Target, a bacterial type II toxin-antitoxin system toxin of the PemK/MazF family: MRRGEVWWAELPQPAGRRPVVLLSRDAAYKVRTSVTVGLITRTMRAIPVEAPLSTKDGMSQQCVANLDDILTIPKTRLVERITTLSSQKMSAIGKAIFFALDLKP

Starting antibody Fv: VH: EVQLVQSGAEVKKPGSSVKVSCKASGGNFRRSSISWVRQAPGQGLEWMGAIIIFLNETNYAQKFQGRVTITADESTSTAYMELSSLRSEDTAVYYCARVDFLGELETYWGQGTLVTVSS VL: NFMLTQPHSVSESPGKTVTISCTRSSGDIASSAVQWYQQRPGSAPTTVIYENSGRASGVPDRFSGSIDSSSNSASLTISGLKTEDEADYYCQSYDDDTKSKIFGGGTKLTVL

Predicted structure:
Amino acid sequence: MRRGEVWWAELPQPAGRRPVVLLSRDAAYKVRTSVTVGLITRTMRAIPVEAPLSTKDGMSQQCVANLDDILTIPKTRLVERITTLSSQKMSAIGKAIFFALDLKP
Amino acid sequence: EVQLVQSGAEVKKPGSSVKVSCKASGGNFRRSSISWVRQAPGQGLEWMGAIIIFLNETNYAQKFQGRVTITADESTSTAYMELSSLRSEDTAVYYCARVDFLGELETYWGQGTLVTVSS
Amino acid sequence: NFMLTQPHSVSESPGKTVTISCTRSSGDIASSAVQWYQQRPGSAPTTVIYENSGRASGVPDRFSGSIDSSSNSASLTISGLKTEDEADYYCQSYDDDTKSKIFGGGTKLTVL
Repeated sequence: MRRGEVWWAELPQPAGRRPVVLLSRDAAYKVRTSVTVGLITRTMRAIPVEAPLSTKDGMSQQCVANLDDILTIPKTRLVERITTLSSQKMSAIGKAIFFALDLKP
Repeated sequence: EVQLVQSGAEVKKPGSSVKVSCKASGGNFRRSSISWVRQAPGQGLEWMGAIIIFLNETNYAQKFQGRVTITADESTSTAYMELSSLRSEDTAVYYCARVDFLGELETYWGQGTLVTVSS
Repeated sequence: NFMLTQPHSVSESPGKTVTISCTRSSGDIASSAVQWYQQRPGSAPTTVIYENSGRASGVPDRFSGSIDSSSNSASLTISGLKTEDEADYYCQSYDDDTKSKIFGGGTKLTVL
């Protein structure tokens, strides 16, 4: 597990099975029981908290990482890796996190 | 309550420029986007461009690239659209349209600014 | 940019139901949220639907929005038509490739 991987996660109902992007620093996956992820959803609202993803990124269809939906979940909830995002896409996710958390550059 | 108040009507000569202002109140100006949309007489709505204020990021429709400049001033909660090299076909009502990203994401519209380009 | 195609005009009698279509030329209608705007003559547009089906503040529940992946379209449905509903209606979506808002050509609704 590394930052920038996309995994299926088993979340509590009503959310259930959802794709998530791994956001924690790489070292956390070795030492922590829980890690921070961003939820991925299908419909783009074209707002700065969203980072678009597509089949070019290894997703099954066009979707968005929604950085208003940041969760800390047990690693045991991560069941299957889907893909690994590029550094360019992770930079876009970083900008969305800055906006979502009102962080100033 | 979100409100957008635009500057008054203008009459311009071909080859000149116009700068329309859009003063926002209510909501969070910094956490908003402002689009500029024009409507020529008897025509539909035409998107010109937008600014995401927090990021200071602008995007322009290809048709207007090089002629339009969109800016925002956070200290006055005011967005601006400047259109240069005016032609008669630029005669239109110019609207600002705001989405507050902390709100319900519905669009709020200014009252419109008539810009008339005539010789 | 993809295009959003609307009928130029539609008409229907008071009390009836009308549906205004908005067809996307390429890519999936479901990939970006669709807004609907109402513009009465001489007035600025106002939002009636956002995020495909959300009614804007003060919009009566006889206005509804939907999307249909099989026809690659969005629809605005107005039931119990009133003469005050006579206006131009625009759909709008977003093209992520160009970072642009895309407007449909507009539909004139006449209530006769």

The site combines a target loop around T43, M44, R45, A46, I47 and P48 with a helix bearing K95, F98 and F99, followed by D102. The light chain lies along the loop, making backbone hydrogen bonds to T43 and M44, while the heavy chain covers I47, P48 and F99. Antibody residues are marked heavy or light and numbered sequentially along each chain; unmarked residues belong to the target. All structures and effects on binding are inferred from computational predictions rather than measured.

The heavy R30L mutant is predicted to keep the affinity of the starting design. Leucine removes a positive charge near K104 but only grazes that residue. Elsewhere, light E51 gains a salt bridge to R45 and heavy R31 loses its hydrogen bond to the F99 backbone. The starting design remains the current lead.

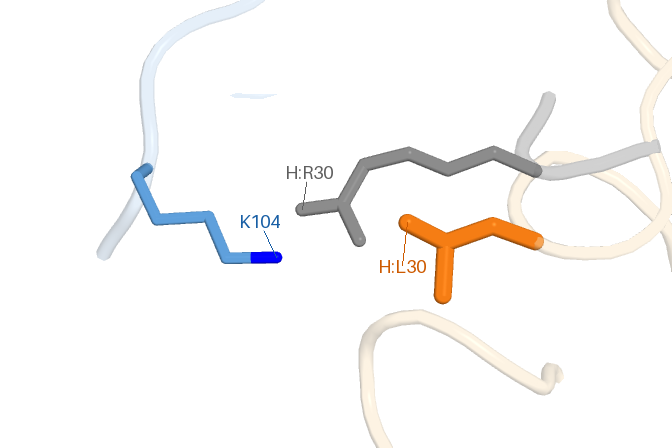
Heavy R30L beside K104, with the old side chain in gray, the new one in orange and the target in blue. Each close-up shows one of several predicted models, with close polar atoms joined by dashes; some don't hold up in repeat predictions, and the text doesn't count them.

Following light S32V, the complex shows improved predicted binding. Serine in this CDR-L1 position only brushes T43 and M44, whereas valine rests against M44, probably giving the methionine a better nonpolar partner. This mutant becomes the current lead.

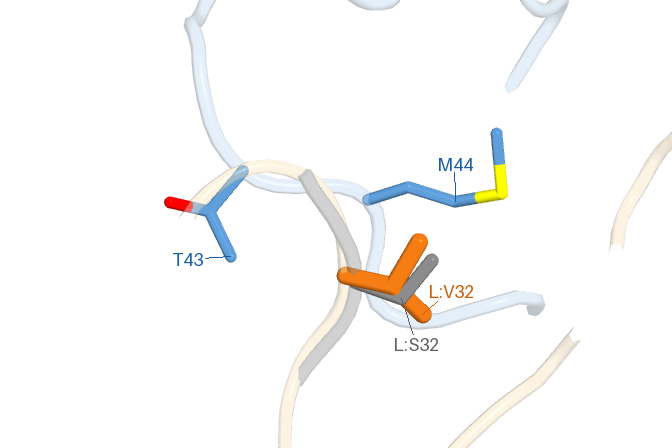
Light S32V with target T43 and M44.

With light V32M + light D96L, the antibody is expected to bind as before. Methionine reaches beyond M44 to R45 and A46, and leucine keeps the aspartate's contacts with M44 and P52. Light E51 gains a salt bridge to R45, but light Y94 loses M44. Gains and losses may cancel, and neither substitution is kept.

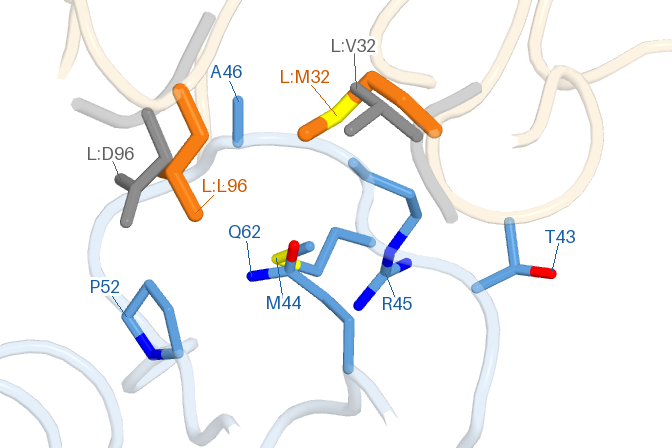
Light V32M + light D96L with target T43 to A46, P52 and Q62.

The predicted effect of heavy L55F, judged against the current lead, is a large improvement. Leucine in this CDR-H2 position contacts only K95, while phenylalanine spans K95 and F99. The ring likely covers the helix more fully, outweighing a lost contact between heavy I52 and P48. The substitution is carried forward.

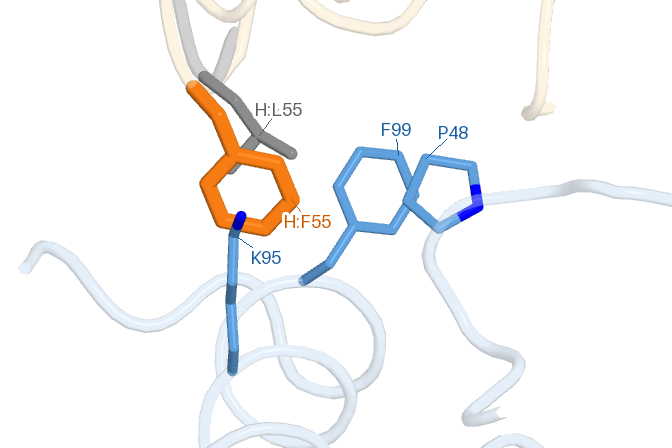
Heavy L55F with target P48, K95 and F99.

Modelled binding after light A30G remains comparable. The hydrogen bond to T43 comes from the backbone and survives, so the methyl group appears dispensable. The current lead stays.

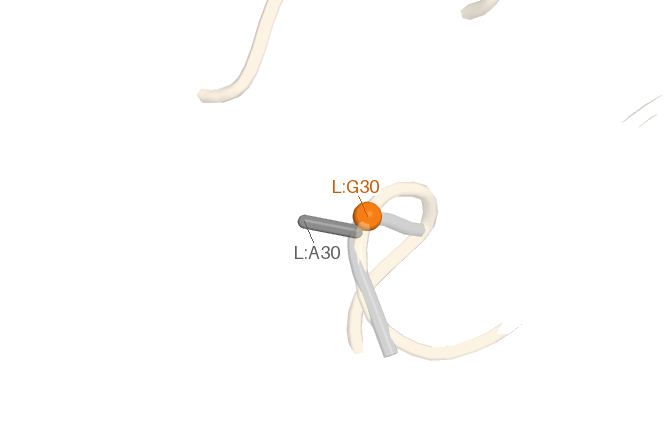
Light A30G, with no target residue near enough to be drawn.

The light D96V + light K101W mutant is predicted to match the affinity of the current lead. In CDR-L3, valine holds the same M44 and P52 contacts, and tryptophan reaches A46 where lysine has no steady partner. Heavy I52 regains P48, but heavy R30 comes near the like charge of K104. The pair is not kept.

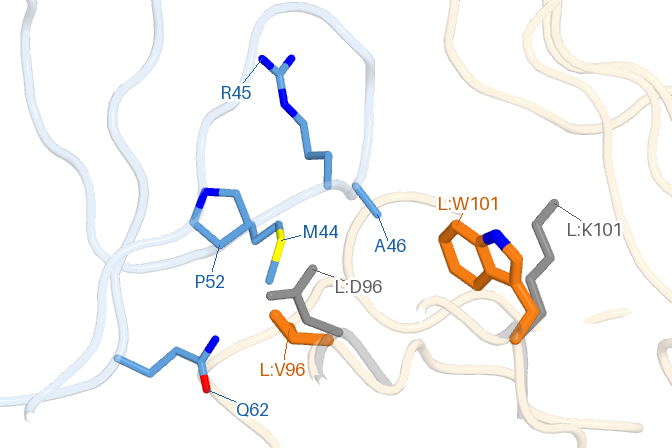
Light D96V + light K101W with target M44, R45, A46, P52 and Q62.

Following heavy R31L, computed binding is essentially unchanged. Leucine still lies against F99 but gives up arginine's hydrogen bond to that backbone and its salt bridge to D102. Neighbours may compensate, since heavy R30 takes over the salt bridge, heavy F54 meets D102 and heavy I52 regains P48. The current lead retains arginine.

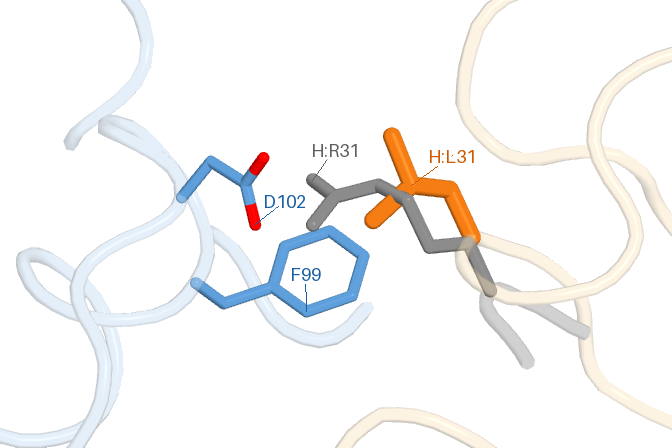
Heavy R31L with target F99 and D102.

With light A33S, the antibody is expected to bind about as readily as before. Serine preserves the backbone hydrogen bond with M44 but loses alanine's contact with R45, and light S31 parts from Q62. These contacts seem to matter little here, and the substitution is left out.

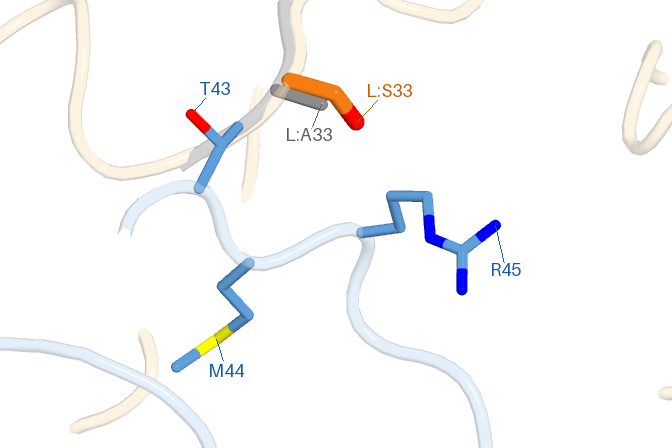
Light A33S with target T43, M44 and R45.

The effect of heavy F101M + light D96M is a large reduction in predicted binding. Heavy M101 touches I47, P48 and F99 just as the phenylalanine does, while light M96 adds Q62 to M44 and P52 as light S31 loses it. The contacts alone do not explain the drop. A flexible chain may fill the space between loop and helix less well than a ring, but either substitution could be responsible. Both are dropped.

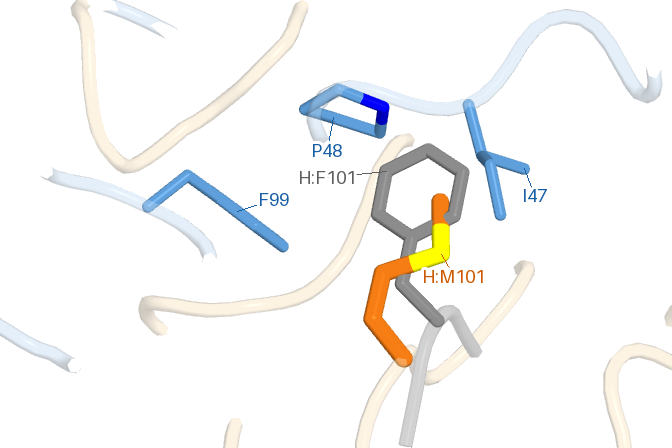
Heavy F101M with target I47, P48 and F99.

Modelled binding deteriorates after light D96L alone, so aspartate stays. Leucine still meets M44 and P52, but light Y94 loses M44 and light S31 loses Q62, suggesting that it unsettles its neighbours. The earlier neutral pairs with leucine or valine here may have masked a cost through their second substitution.

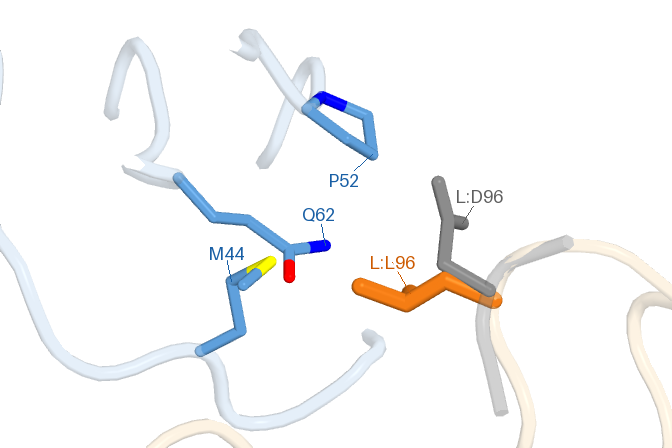
Light D96L with target M44, P52 and Q62.

The heavy F54M mutant is predicted to lose affinity. Both side chains contact F99, so the difference probably lies in the fit, with a flat aromatic ring suiting the target phenylalanine better than a flexible thioether. The current lead keeps its ring.

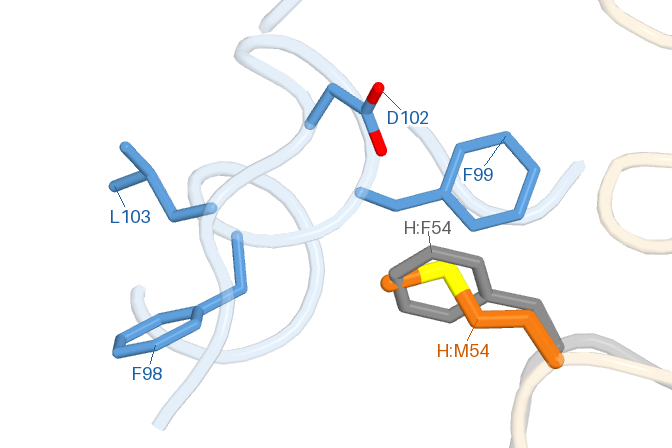
Heavy F54M with target F98, F99, D102 and L103.

Following light E51D, the complex shows about the same computed binding. The shorter CDR-L2 acid stays against R45 and adds a salt bridge to it, which may repay little more than the cost of removing water from the charges. It is not adopted.

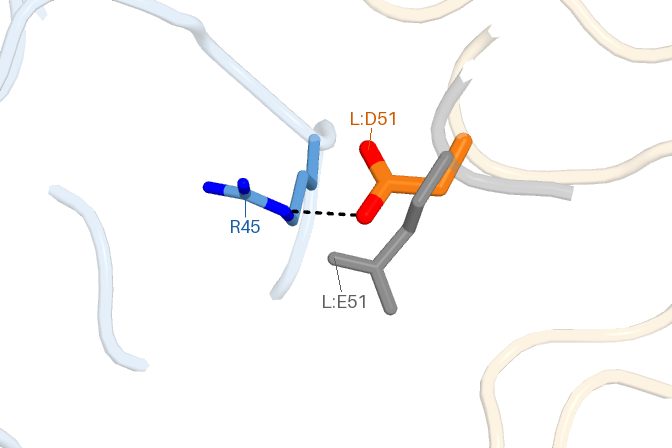
Light E51D with target R45.

With light A33R, the antibody is expected to bind less readily. Arginine keeps the M44 backbone bond and adds contact with T43, but puts a positive charge beside R45. Although light E51 forms a salt bridge to R45, heavy L105 loses that residue and light S31 loses Q62. Repulsion and crowding are plausible causes, given that the small serine is tolerated. Alanine stays.

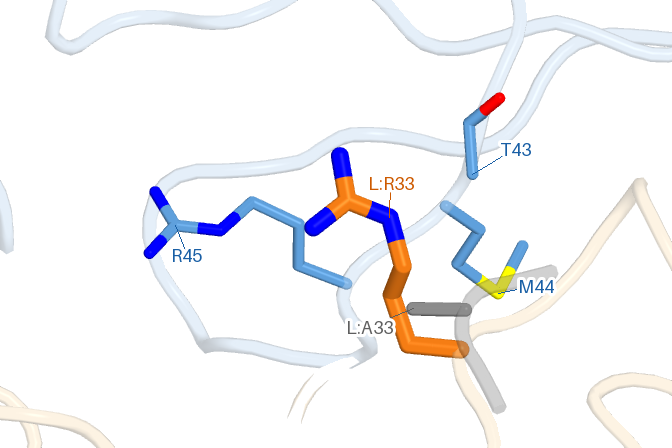
Light A33R with target T43, M44 and R45.

The predicted effect of heavy L102D + light A30G is an improvement. Neither leucine nor aspartate at this CDR-H3 position makes a steady target contact, glycine keeps the backbone bond to T43, and heavy L105 loses R45. Since light A30G alone is neutral, the gain likely depends on heavy L102D, though the contacts do not explain it. The pair becomes part of the current lead.

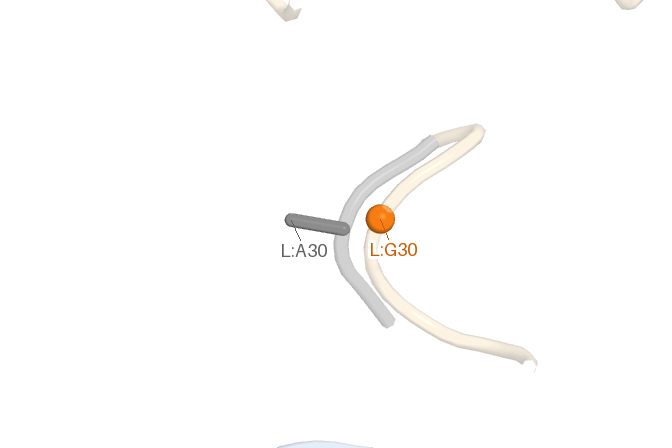
Light A30G, with no target residue within drawing range.

Modelled binding deteriorates after heavy R31Y + light V32A. Tyrosine touches F99 and hydrogen bonds to target D102, but lacks arginine's salt bridge and its bond to the F99 backbone. Alanine only skims T43 and M44, giving up valine's packing. A new salt bridge from light D28 to R42 and restored contact between heavy L105 and R45 do not make up the difference. Earlier mutants point toward the lost valine as a cause, but neither substitution is isolated, and neither is kept.

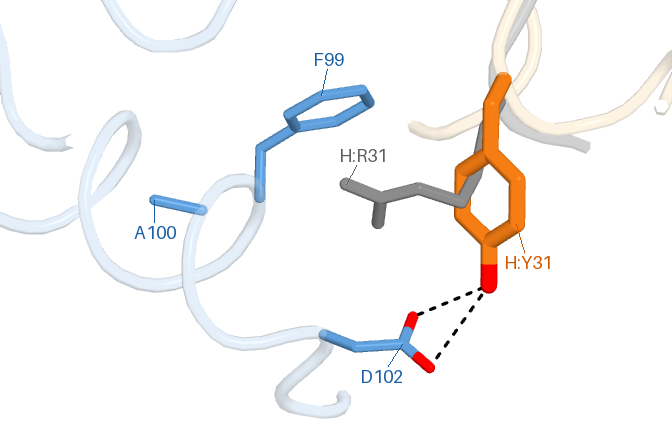
Heavy R31Y with target F99, A100 and D102.

The best design overall carries heavy L55F + heavy L102D + light A30G + light S32V and is predicted to bind far better than the start: VH: EVQLVQSGAEVKKPGSSVKVSCKASGGNFRRSSISWVRQAPGQGLEWMGAIIIFFNETNYAQKFQGRVTITADESTSTAYMELSSLRSEDTAVYYCARVDFDGELETYWGQGTLVTVSS VL: NFMLTQPHSVSESPGKTVTISCTRSSGDIGSVAVQWYQQRPGSAPTTVIYENSGRASGVPDRFSGSIDSSSNSASLTISGLKTEDEADYYCQSYDDDTKSKIFGGGTKLTVL

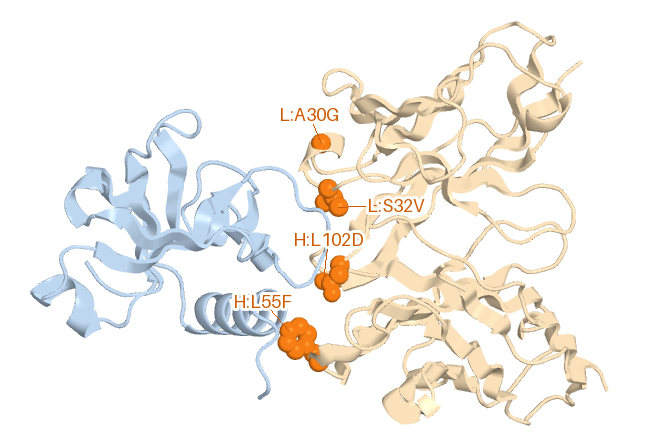
The final complex, with the target in pale blue, the antibody in pale orange and side chains that differ from the start as orange spheres.

The predictions favor aromatic side chains around target F99. In the confidently modelled final interface, heavy F54 meets F98 and F99, heavy F55 spans K95 and F99, and heavy F101 links F99 with I47 and P48. Single substitutions support the first two rings, while the evidence for the third comes from a pair. Salt bridges from heavy R31 to target D102 and from heavy E57 to K95 border this cluster, although leucine can stand in for the arginine. Aspartate is also favored at heavy 102, alongside light G30, without steadily touching the target.

Along the target loop, the predictions favor backbone hydrogen bonds from light 30, 31 and 33, a small residue at light 33, and nonpolar cover for M44 from light V32 and light Y94. They argue against methionine at heavy 54, leucine alone at light 96, the paired methionines at heavy 101 and light 96, and arginine at light 33 beside R45. Extra contacts with A46 or an added salt bridge to R45 bring no predicted gain in these mutants.